Designing a minibinder for bacterial 3-oxoacyl-ACP reductase

The target is bacterial 3-oxoacyl-ACP reductase: MIERRYGKIINISSQAGRYASELAGPYYAAAKAGQLGFTRQLALKLGPYGIYVNAITPGVIISGPRVEKMWLTSTEKDRQEMVSKIPLRRLGMAEEIANVVVFLASDESSYITGVTIDVNGGRFMS

The starting binder is: MRIRVTFGPDVDDEFLRSVSRAFIRRYRERIGSDAVITIAQANDNGNLVNVVTVRPDDDDDDLDDN

The predicted pose of the binder on its target:
Amino acid sequence: MIERRYGKIINISSQAGRYASELAGPYYAAAKAGQLGFTRQLALKLGPYGIYVNAITPGVIISGPRVEKMWLTSTEKDRQEMVSKIPLRRLGMAEEIANVVVFLASDESSYITGVTIDVNGGRFMS
Amino acid sequence: MRIRVTFGPDVDDEFLRSVSRAFIRRYRERIGSDAVITIAQANDNGNLVNVVTVRPDDDDDDLDDN
């Protein structure tokens, strides 16, 4: 007897596109398309079993004290160059990624599966 | 219900730990602390994959009150 359980799978993509995608737009687009396709295929296959499959693509995030120190000790020029590419004009925080994970893990997202959510302050728009 | 959060293989260690910690804290607050949360780290072909699993503490088919 196989016991079925509802489940939520949330894939936080590697930030593999964070540097290379700025230098090679076609590669970023191809990687993003592959991620979308993989997420969609798993969601299609697992949906009948009540299993949700979604992904998150983080932007540039102050991940913790080490990165925060590096950010705060950067020159004003370097900081301005980074944030000028971000519509929200700031880096994200780890908690802001976690908030989206909690939402996707909750029953408030019960009709969402097969999507990839960019959490990047608008840095990249697909 | 099971929740699995996976991180890509080249994710920064500090990012992984900070997001996981924040997620676990906030999720427990939302569900009222009746969940068992485990973090397992696996090395798959040289790739580090972290899986955060959340299970309800009300699984009655395993009564190990011993």

Every structure and binding effect here comes from computed models of the complex, not from measurement.

What does M1L/F7L do to the starting binder? Predicted affinity decreases sharply. Binder M1 originally rests against target Y6, G7 and K8, and F7, on the first strand, against target I12. The variant cannot be placed reliably, so neither substitution can be singled out.

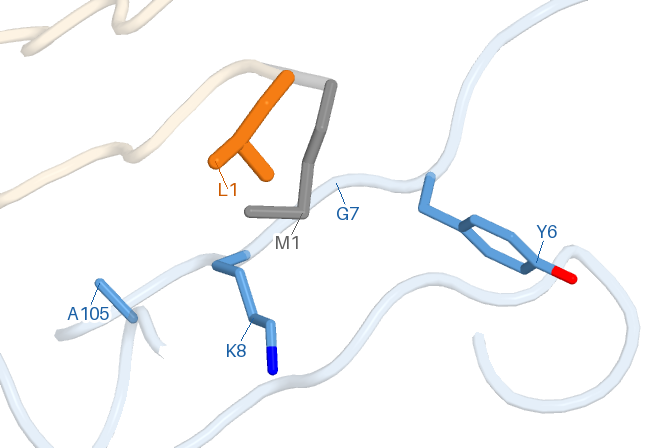
M1L is shown near target Y6, G7 and K8, with the old side chain gray, the new one orange and target residues blue. Only one of the repeated predictions is pictured each time, with dashes for its possible hydrogen bonds; the text goes by what most predictions agree on, which may be fewer bonds.

How does V5A/D10A compare with the start, still the running best? Predicted affinity decreases greatly. Strand residue V5 fits against target I10, I12 and V101, whereas alanine only grazes the isoleucines. Loop residue D10 has little contact to lose, so reduced hydrophobic packing is the likelier cause.

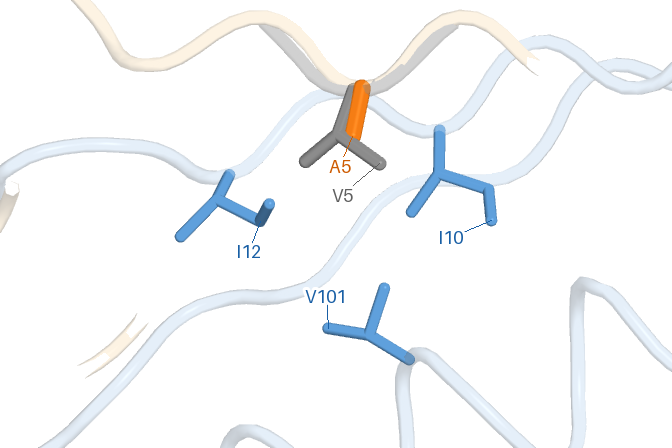
V5A is shown with target I10, I12 and V101.

What follows from V11S/E14R/R30E? Predicted affinity decreases. On the binder's first helix, E14 pairs with target R66 and hydrogen-bonds to the backbone there; arginine, plausibly repelled, merely brushes target S63. Binder S11 and E30 hold no lasting contacts, and D12 also loses its salt bridge to target R66.

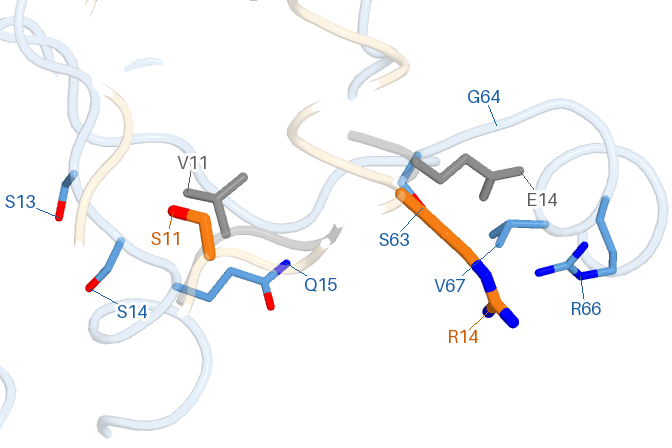
E14R and V11S appear with target S14, S63 and R66.

How does I3M/D10S/S18P fare? Predicted affinity decreases steeply, and the binding arrangement becomes uncertain. In the running best, I3 lies against target K8 and A105, and S18 hydrogen-bonds to the backbone of target S63. Proline cannot donate that bond and may distort the helix, though its effect is not isolated.

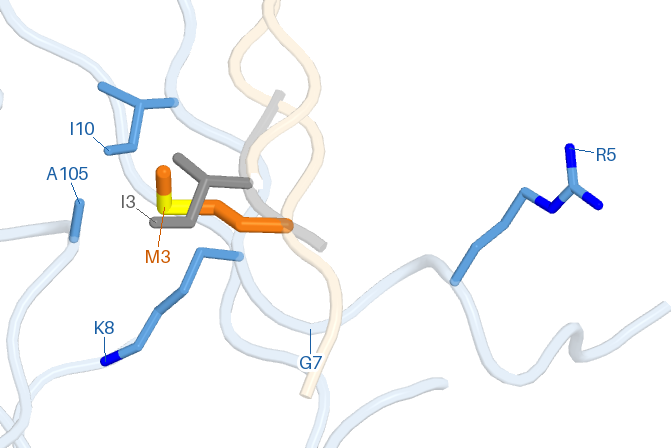
I3M is shown with target K8, I10 and A105.

What about I3L/V5R/E14L? There is a large decrease in predicted affinity, with no dependable model of the complex. Arginine would bring charge to the hydrophobic patch at target I10, I12 and V101, while leucine cannot reproduce binder E14's polar bonds. Either could contribute.

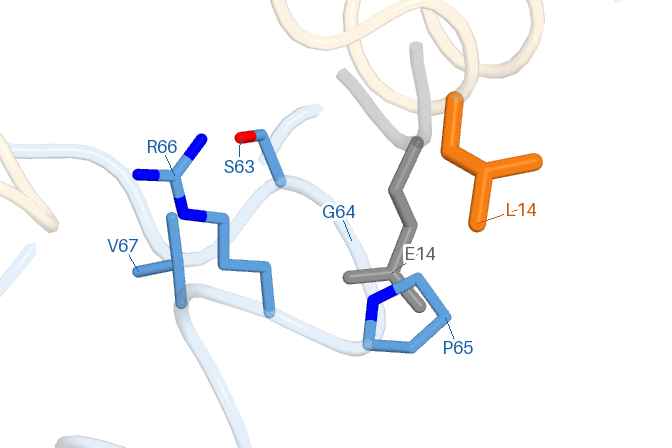
E14L is drawn beside target S63, R66 and V67.

What happens with R4Y/F15Q/F23Y? Predicted affinity decreases markedly, and the binder's placement is unresolved. On the original helix, F15 nestles among target I12, P58, I61 and I97, and F23 covers target V101 and V102. More polar side chains probably suit these oily surfaces poorly.

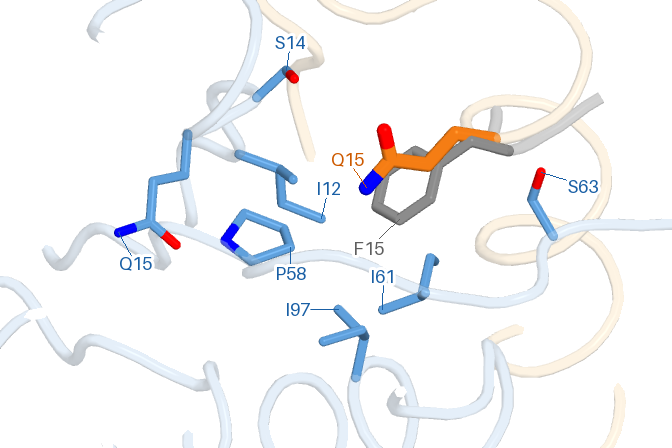
F15Q appears among target I12, P58, I61 and I97.

Where does E14Q/F23L/D61L lead? To a large decrease in predicted affinity. Binder Q14 keeps a hydrogen bond to the backbone of target R66 but lacks the charge for a salt bridge. The smaller L23 reaches target V101 but not V102. Binder position 61 makes no lasting contact either way.

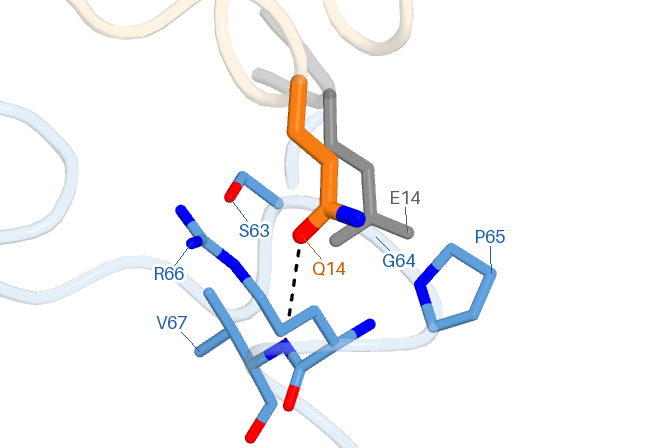
E14Q is shown with target G64, P65 and R66.

What is the effect of D12Q/Y27I? Predicted affinity is essentially unchanged, and the start remains the running best. Binder loop position 12 trades its salt bridge with target R66 for a hydrogen bond, which may be an adequate replacement. Helix position 27 only skims target V102 and A105 with either side chain.

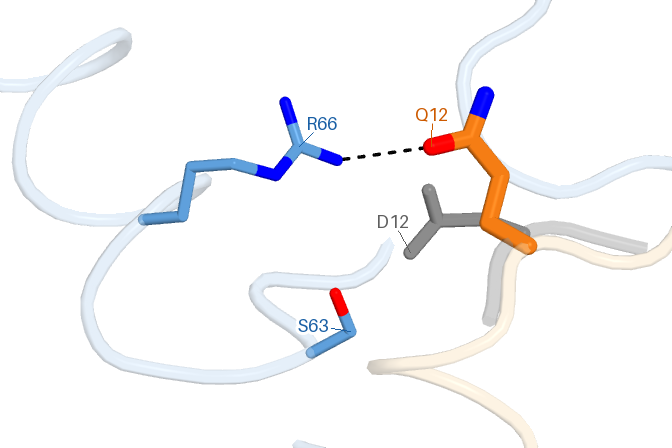
D12Q is drawn with target S63 and R66.

How does the binder respond to D10T/E14T/Y27E? Its predicted affinity decreases sharply, and no trustworthy arrangement emerges. Threonine lacks binder E14's reach and charge, and E27 would put an acid near nonpolar target V102 and A105. Both explanations are inferences from the old contacts.

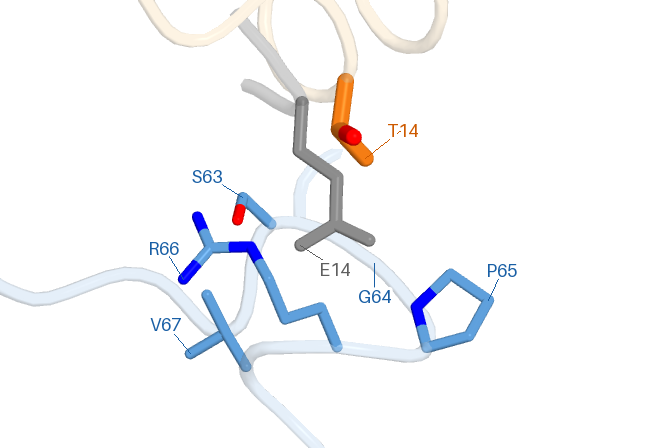
E14T, laid onto the earlier design's pose, appears with target S63, R66 and V67.

What comes of R4S/T6I? Predicted affinity increases, and this design becomes the running best. Both strand positions keep their backbone hydrogen bonds, position 4 to target K8 and I10, and position 6 to target I10 and I12, so the contacts do not explain the gain. Isoleucine may stabilize the strand, or serine may relieve repulsion near target K8.

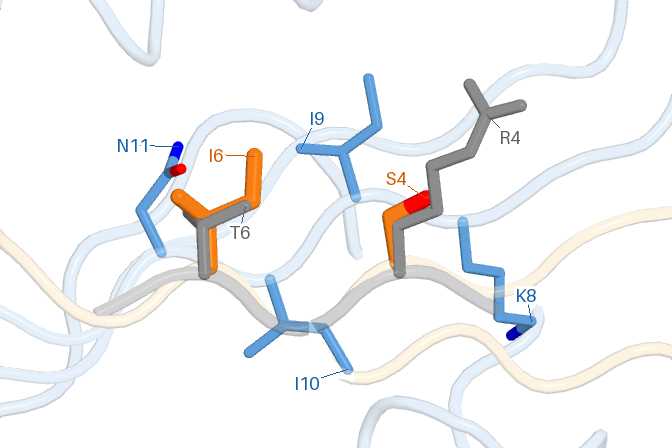
T6I and R4S are shown along target K8, I9, I10 and N11.

What does adding G8S/D10E/R26K do? Predicted affinity increases, and all three join R4S/T6I in the running best. Binder S8 retains the backbone bond to target I12 and adds contact with target S13, while E10 stays peripheral. On the helix, K26 gives up arginine's salt bridge to target E95 but lies along target E95, A98 and N99, still hydrogen-bonding to the last. Binder R30 also gains a bond to target N99. The broader contact may help, though no substitution earns sole credit.

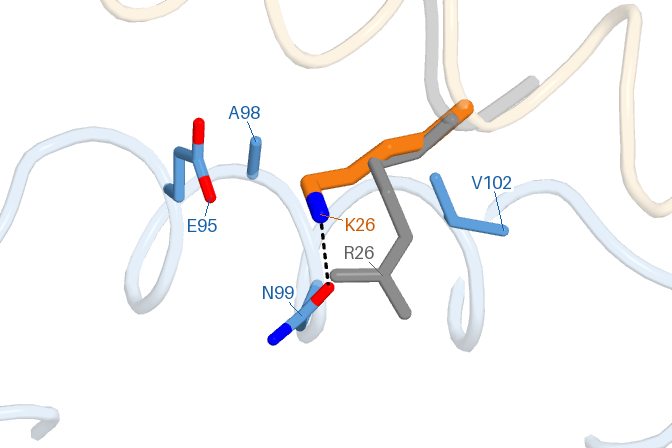
R26K appears with target E95, A98 and N99.

How does M1Y/S4Y/F23W compare with this running best? Predicted affinity decreases greatly. Binder Y1 shifts to target Y6, and Y4 adds contact with target I9. The bulkier W23 reaches target A98 instead of A105, while binder A22, K26 and R30 lose contacts with target E95 or N99. Tryptophan may be nudging the helices apart.

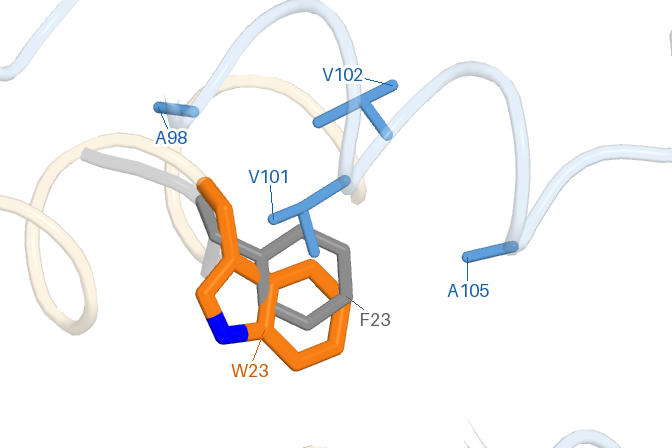
F23W is shown with target A98, V101, V102 and A105.

And S4R/V5I/E14D? A steep decrease in predicted affinity follows, although binder R4 and I5 add contacts with target I9 and V101, respectively. D14 keeps the charge but loses the bond to target V67's backbone, and binder D12 parts from target R66. This suggests that length matters at position 14.

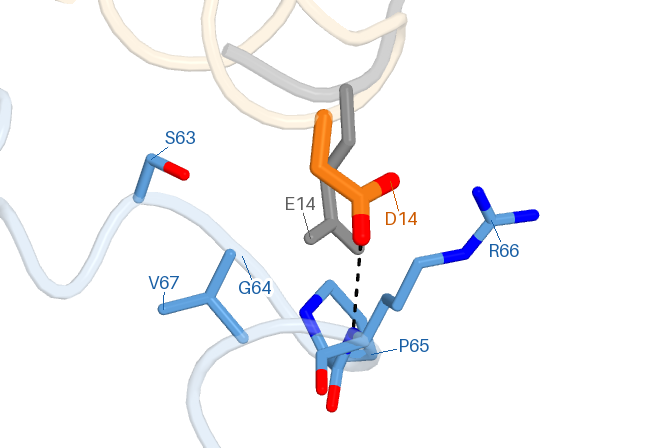
E14D is drawn beside target G64, R66 and V67.

What results from I6A/E14A/I31N? Predicted affinity decreases substantially. Binder A6 preserves the strand pairing, but A14 forfeits the bonds to the backbone of target R66 and V67, and D12's salt bridge disappears. Polar N31 abandons isoleucine's contact with target V102 and S106, so the helix seems loosened at both ends.

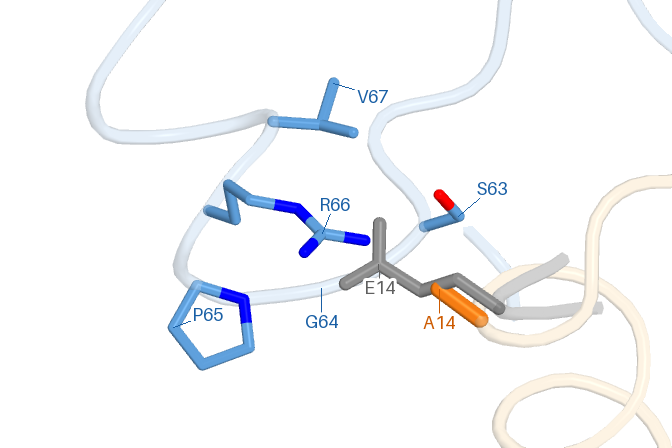
E14A appears with target S63, R66 and V67.

How does F7Y/A22D turn out? Predicted affinity decreases by a wide margin. Binder Y7 still meets target I12, and D22 gains a hydrogen bond to target E95's backbone, but binder F23, K26 and R30 each lose a contact. Placing an acid beside target E95, or a hydroxyl near hydrophobic target I12, may be costly.

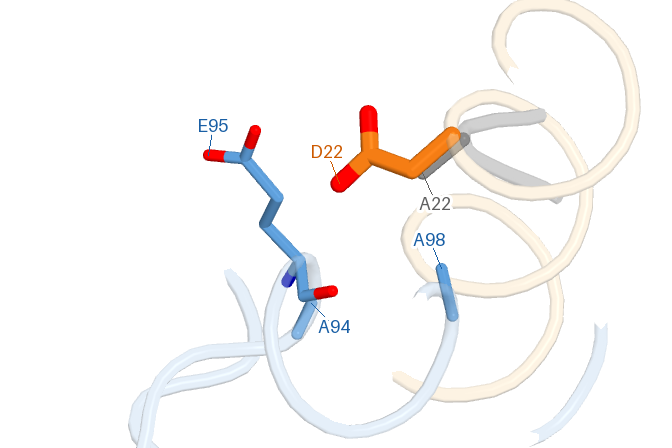
A22D is shown with target A94, E95 and A98.

What does M1L/V11Y/E14R bring? Predicted affinity decreases sharply. Binder L1 moves from target K8 to G7, and Y11 gains contacts with target I12 and P58. However, R14 puts positive charge beside target R66, and binder D12 loses its salt bridge there, which probably outweighs the added packing.

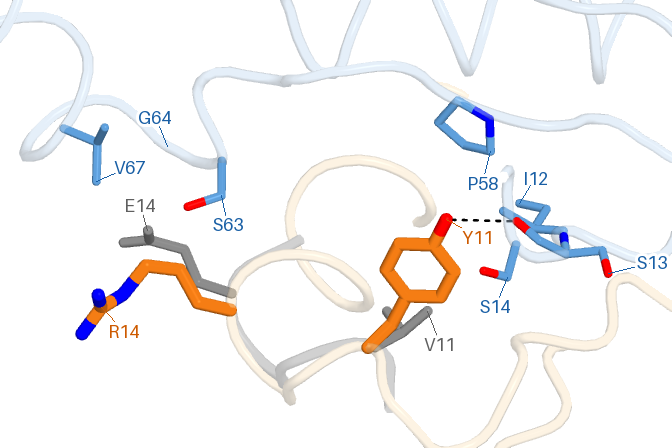
E14R and V11Y appear with target I12, S13, P58 and S63.

The best design overall carries R4S/T6I/G8S/D10E/R26K, and its predicted affinity is far above the start's: MRISVIFSPEVDDEFLRSVSRAFIRKYRERIGSDAVITIAQANDNGNLVNVVTVRPDDDDDDLDDN

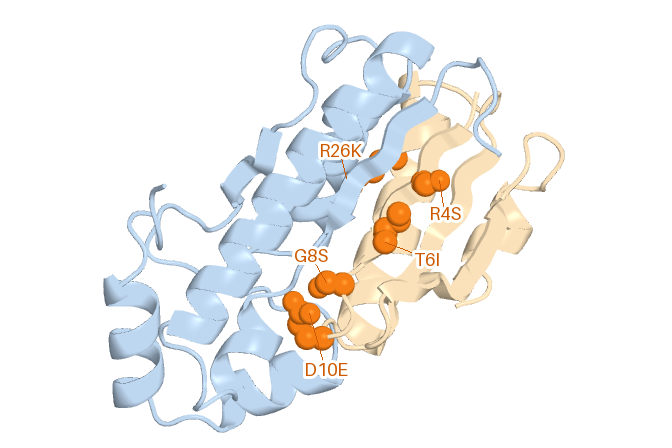
The final complex shows the target in pale blue and the binder in pale orange, with side chains that differ from the start as orange spheres.

The predictions favor a binder whose positions 2, 4, 6 and 8 pair through the backbone with the target from Y6 to I12, while hydrophobic I3, V5 and F7 supply packing. S4 with I6 is favored as one group, and S8, E10 and K26 as another. On the binder's helix, they favor nonpolar F15, V19, F23 and I31, a small A22, and basic R25, K26 and R30 facing target E95 and N99.

Near target R66, the models favor glutamate at binder position 14, supported by an acidic or hydrogen-bonding residue at 12. Every design replacing E14 has lower predicted affinity, though none changes it alone. With similar caution, the predictions argue against positive charge near target R66, a shrunken or charged residue at binder position 5, polarity at 15, proline at 18, an acid at 22, and replacing F23.